Q: The target is a DUF3846 domain-containing protein from Bacillota.

Target sequence: MKNTITALKIAPHKAPEEIEIINSLAALQKEVNGHIEVAYPFVDNVGLVMNEDGKFNGMALNRALRTADGEMYDIVAGTFLVVGLGEEDFCSLTDMQLNTYKEMFRAPEVFAWIDQQIIAIPEK

Starting nanobody, numbered sequentially: EVQLLESGGGLVQAGDSLRLSCAASGRSFKDYNMGWFRQAPGKEREFVAAIEAFRDGTYYADSVKGRFTISRDNAKNTVYLQMNSLKPEDTAIYYCAAESVLGAMRELLGGEADYWGQGTQVTVSS

This is the structural model for those sequences.
Amino acid sequence: MKNTITALKIAPHKAPEEIEIINSLAALQKEVNGHIEVAYPFVDNVGLVMNEDGKFNGMALNRALRTADGEMYDIVAGTFLVVGLGEEDFCSLTDMQLNTYKEMFRAPEVFAWIDQQIIAIPEK
Amino acid sequence: EVQLLESGGGLVQAGDSLRLSCAASGRSFKDYNMGWFRQAPGKEREFVAAIEAFRDGTYYADSVKGRFTISRDNAKNTVYLQMNSLKPEDTAIYYCAAESVLGAMRELLGGEADYWGQGTQVTVSS
């Protein structure tokens, strides 16, 4: 029996969506439309599952990643997932984690050149 | 607008090392993917190396893999190309290029860039 986990799916131009997904490489690859890369931008036990070639292939720029001071240091291209990190595998996000990352990624962003730099702008 | 200025070229012997620098004007350097290209006499300009604006991912042409290293220093608005174990076949004018992160990295590797430098000559004698 294949196990499912609760994760957040964050697609360009959309608010976070809570999903149930089979915890398998194939299911993860399907959600991000290609081979996966995992980033660990937070001290929390979560990972971001994204397309490993998203920026290379010009997927839509999705969300900024920011420091605690609010400075943008990275941009995620294409759809990505927020997943919990277990001891040896991904696991479900807790309710607290779901709330935290829903709020963090709540507003879809667009990216534009303004005043000679790239600015992330909330869509609403 | 970004202006790019290459330096560090010169005449060296096979097996030598050189370090090229590309200084960029403007406060937005951190938002550009950066690349090095080269053009030998009678040949088309070819991709050499590139480095991402974020995550510092690097890409190299097969002909330079293991010998050349691209790096960037956002505080100095500078991208570098460390060239080791130089061969006569590396003789060319080397160009720095900048492509906004709004463009795909694949396009930069294919020679599509928003800005280009004037070039610096590297000559490797046997």

A: All structures and binding effects described here are computed, not measured.

Q: What does the first step, L102Q in the binder's CDR3, do?

A: It is predicted to bind more weakly. L102 rests against the target's F111, W113 and I118, and with glutamine no reliable pose emerges. A polar amide probably suits this hydrophobic patch poorly.

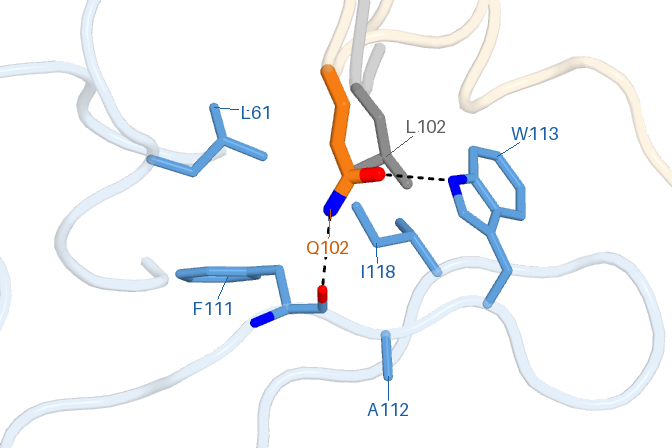
L102Q near target F111, W113 and I118, with the old side chain gray, the new orange and target residues blue. Here and below, any dashes link polar atoms that lie close in one sampled model; the text counts only contacts that most of the models share.

Q: What about S28T+D31N in CDR1?

A: The calculation disfavors the pair. S28 and D31 hydrogen-bond to the target backbone at Q116 and I118, respectively. The variant cannot be placed with confidence, and neither mutation can be blamed alone.

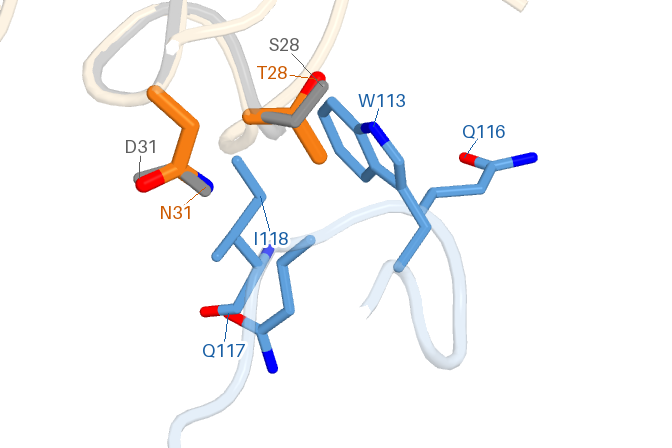
S28T+D31N near target W113, Q116, Q117 and I118.

Q: And L102A?

A: This is a far poorer predicted binder. Its pose is uncertain, but alanine is presumably too short to cover the hydrophobic patch that leucine reaches.

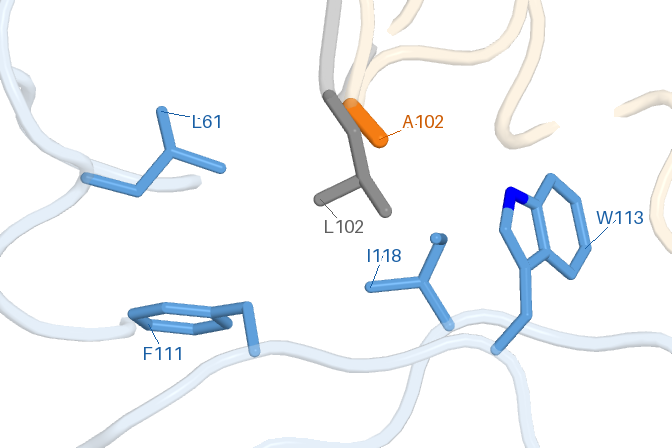
L102A laid onto the earlier pose, near target F111, W113 and I118.

Q: How does S100N in CDR3 fare?

A: It is predicted to bind much more tightly and becomes the template, the design that later steps build on. Asparagine still lies against target W113, though serine's hydrogen bond to it disappears. Binder R27 gains a salt bridge to target D115, and binder F54 and M105 reach target I118 and K55, while binder S28 loses contacts. The benefit may come from this wider adjustment.

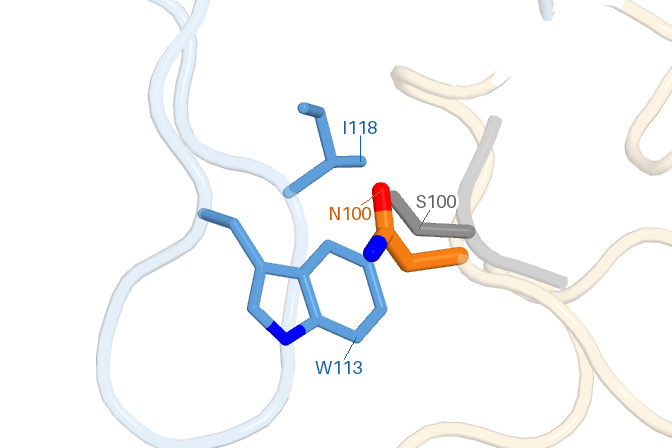
S100N near target W113 and I118.

Q: What happens with L102F?

A: It is a poorer predicted binder. Phenylalanine keeps leucine's partners and also touches target L61 and A112, so the contacts do not explain the loss. The patch may suit leucine's size and shape better.

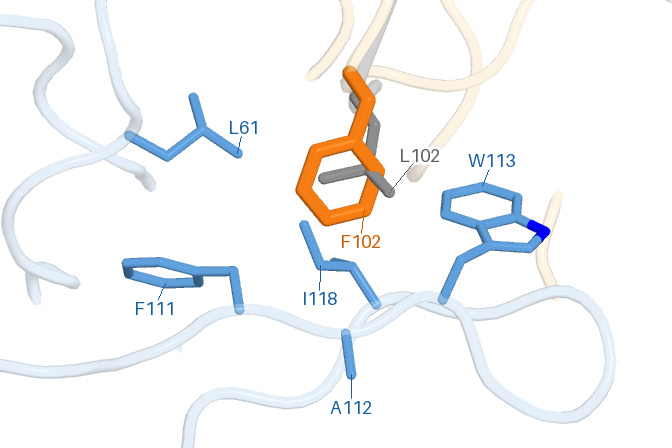
L102F near target L61, F111, A112, W113 and I118.

Q: And D31L?

A: The mutation is predicted to be neutral, so the template stays. Leucine keeps the packing on target W113 and I118 but gives up aspartate's hydrogen bond to the I118 backbone. Gains elsewhere, including a salt bridge from binder K30 to target E71, may offset the losses.

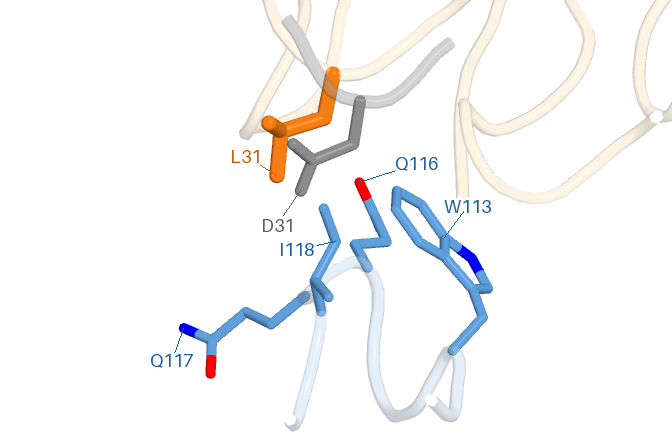
D31L near target W113, Q116, Q117 and I118.

Q: What of G103K+A113V in CDR3?

A: The calculation strongly disfavors it. Neither position has a lasting target contact before or after, and little shifts elsewhere. The larger side chains might disturb the loop's shape, but their effects cannot be separated.

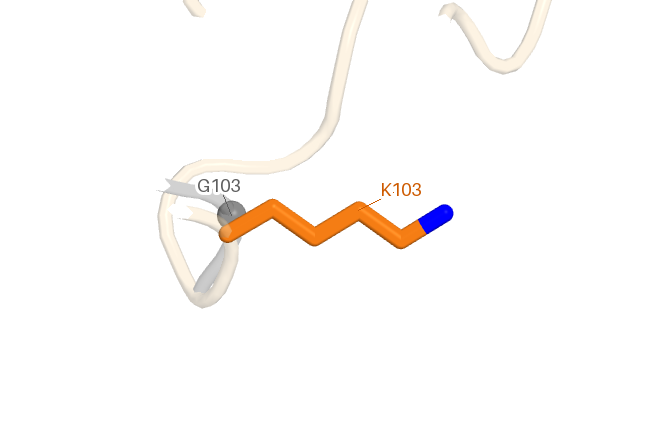
G103K, with no target residue close enough to be drawn.

Q: How about D31R?

A: Binding is predicted to be much weaker, and no dependable pose is found. A long, positive side chain may fit badly where aspartate sits against target W113 and I118.

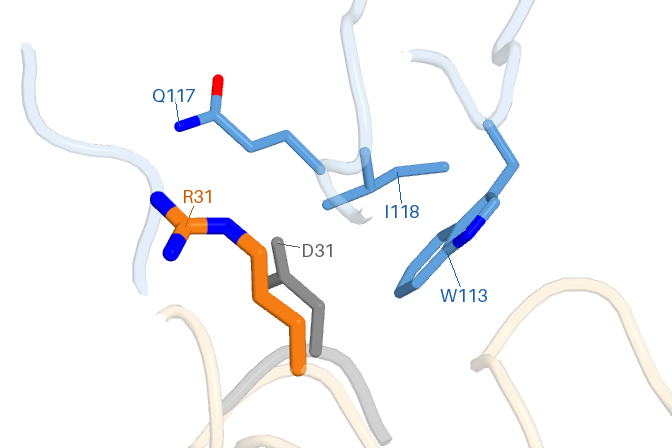
D31R near target W113, Q117 and I118.

Q: What does E52D+N100L do, spanning CDR2 and CDR3?

A: It is predicted to be strongly deleterious. In the template, binder E52 leans on target K55, and N100 on target W113. The variant's placement is unresolved, so it is unclear which contact suffers or which mutation is responsible.

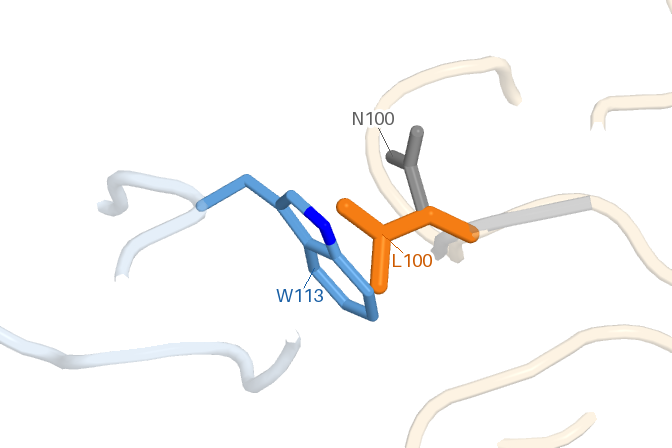
N100L laid onto the earlier pose, near target W113.

Q: And Y32G in CDR1?

A: This is a much poorer predicted binder, with no trustworthy pose. Glycine removes the ring that lies against target W113 and adds flexibility, either of which could be costly.

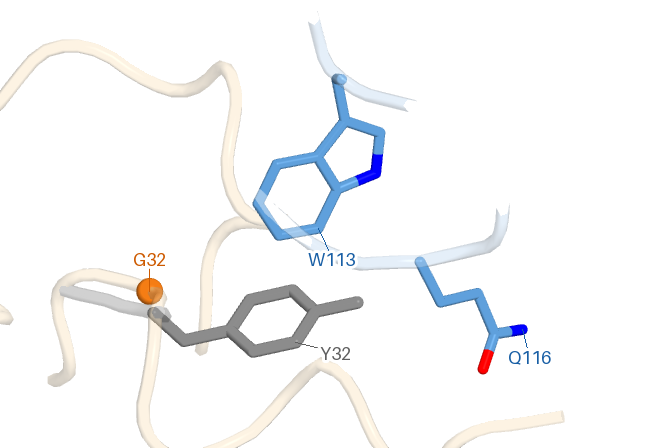
Y32G laid onto the earlier pose, near target W113 and Q116.

Q: What about G57R in CDR2?

A: It is predicted to bind more tightly and becomes the template. Glycine makes no lasting contact, whereas arginine forms a salt bridge with target D53 and a hydrogen bond to the backbone of target E52. Its reach and positive charge appear well matched to this acidic loop.

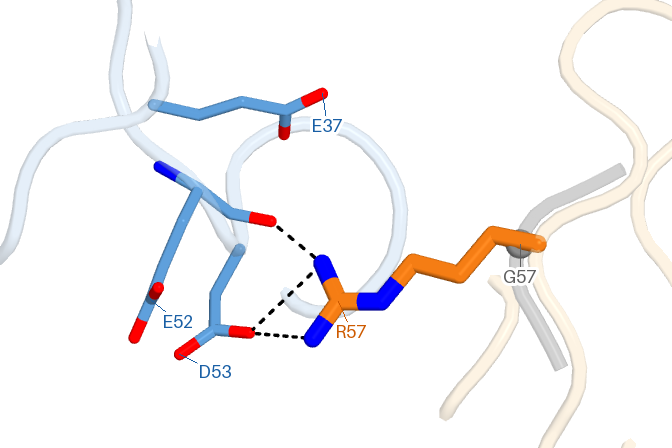
G57R near target E37, E52 and D53.

Q: How does D31L fare on this template?

A: Here it is disfavored by the calculation. Leucine touches target W113, Q117 and I118, again without the hydrogen bond to I118. The K30 salt bridge is not gained this time, and binder E52 loses contact with target K55. A mutation's effect can evidently depend on its background.

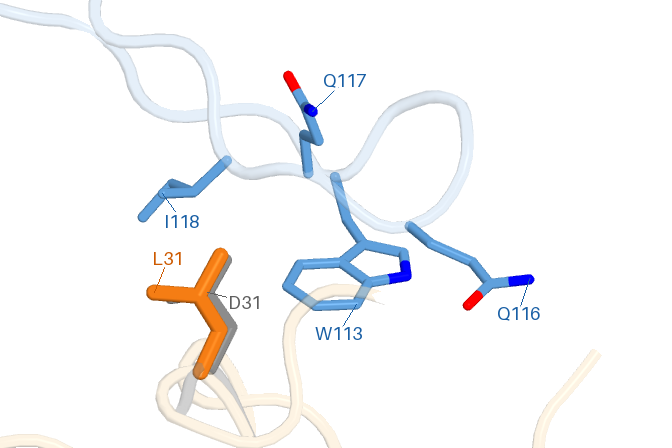
D31L near target W113, Q116, Q117 and I118.

Q: And N33D in CDR1?

A: Predicted binding is about the same, so it is not kept. Asparagine has no regular partner, while aspartate forms a salt bridge with target K55, which also gains hydrogen bonds to the binder's CDR3 backbone. The cost of stripping water from these charges may cancel the gain.

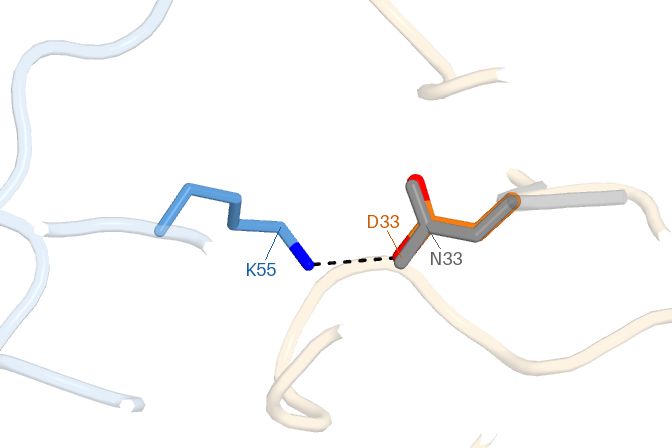
N33D near target K55.

Q: What does F54Y+D56G in CDR2 do?

A: It gives a better predicted binder, which becomes the template. Tyrosine keeps the packing on target Y73, D74 and I75 but not I118, and binder D31 loses its hydrogen bond to I118. Position 56 has no persistent contact either way. The contacts leave the gain unexplained, and neither mutation can take sole credit.

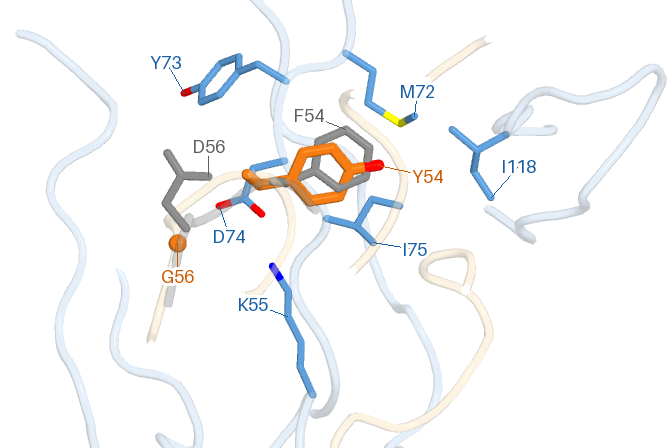
F54Y+D56G near target K55, Y73, D74 and I75.

Q: How about Y32R?

A: It is predicted to bind far more weakly. Tyrosine's contact with target W113 goes, arginine finds no stable partner, and the pose shifts. Together with Y32G, this suggests that the aromatic ring helps seat the binder.

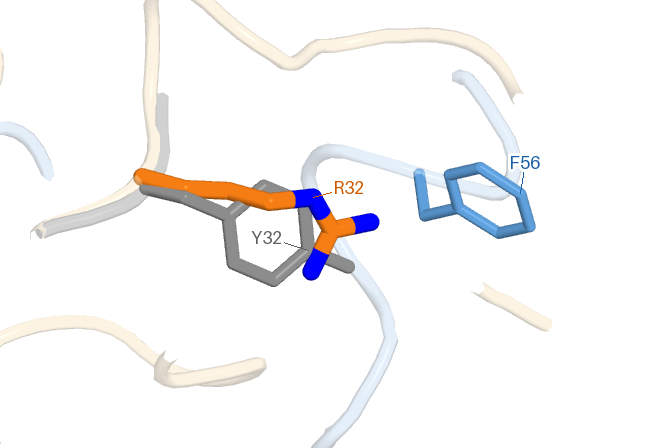
Y32R with the old binder laid onto the new pose, showing target F56.

Q: And E52G?

A: The calculation sees essentially no change, and the template stays. Binder E52's packing on target K55 vanishes, so that contact seems dispensable here.

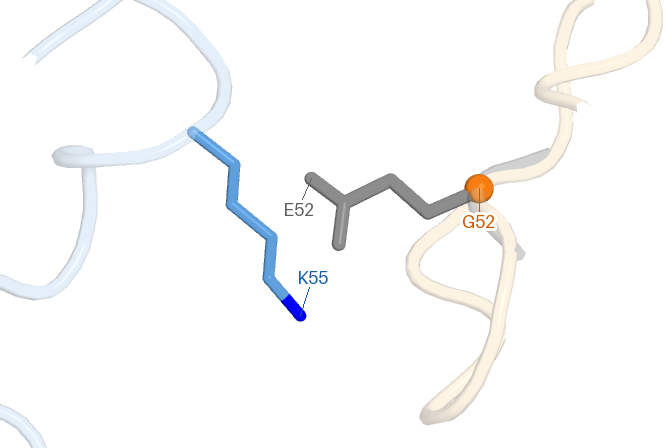
E52G near target K55.

Q: What about L109I in CDR3?

A: It is predicted to be neutral and is not carried forward. Both side chains touch target F56, which apparently accepts either hydrophobic shape.

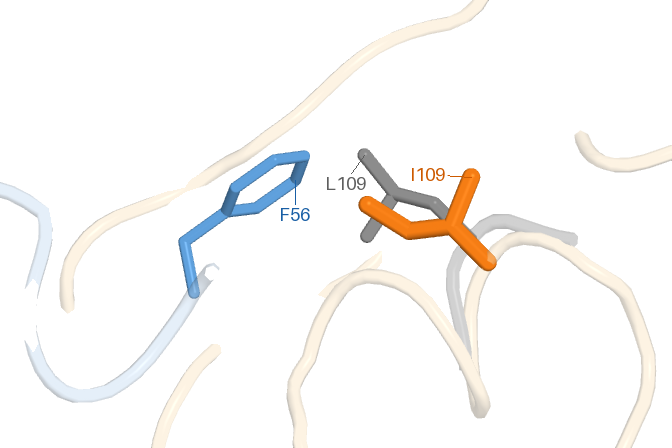
L109I near target F56.

Q: Which design is best overall?

A: The one carrying F54Y+D56G+G57R+S100N. It is predicted to bind much more tightly than the start, with a confidently modelled interface.

Final sequence: EVQLLESGGGLVQAGDSLRLSCAASGRSFKDYNMGWFRQAPGKEREFVAAIEAYRGRTYYADSVKGRFTISRDNAKNTVYLQMNSLKPEDTAIYYCAAENVLGAMRELLGGEADYWGQGTQVTVSS

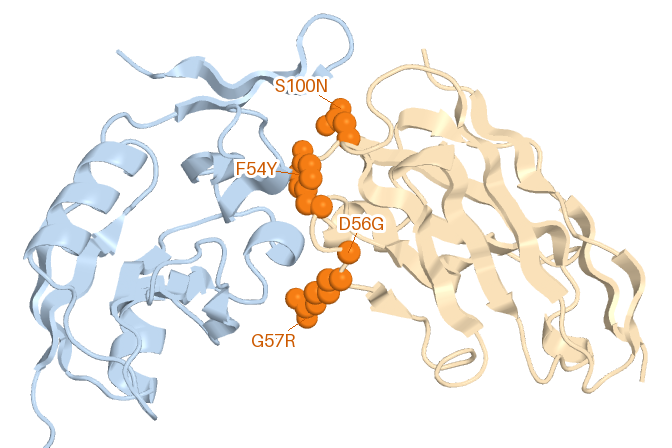
The final complex, target pale blue and binder pale orange, with side chains that differ from the start as orange spheres.

Q: What does this target want from a binder?

A: The predictions favor close packing over the target's F111, W113 and I118. That means leucine at binder position 102, tyrosine at 32 and asparagine rather than serine at 100, with V101 and D31 alongside.

They also favor arginine at binder position 57, facing target D53. The final model pairs binder R55 with target E37 and D74, although R55 is never varied. An aromatic ring at binder position 54 covers target Y73, D74 and I75, with tyrosine favored in combination with G56.

Target F56 is met by binder Y59, M105, R106 and L109, with M105 and R106 also forming backbone hydrogen bonds to target K55 and F56, respectively. Of these binder positions, only 109 is varied, and isoleucine serves equally well there.

The predictions argue against a polar, tiny or bulky aromatic residue at binder position 102, removing the ring at 32, arginine at 31, and enlarging 103 and 113 together. Extra contacts alone, as with L102F and N33D, do not ensure tighter predicted binding.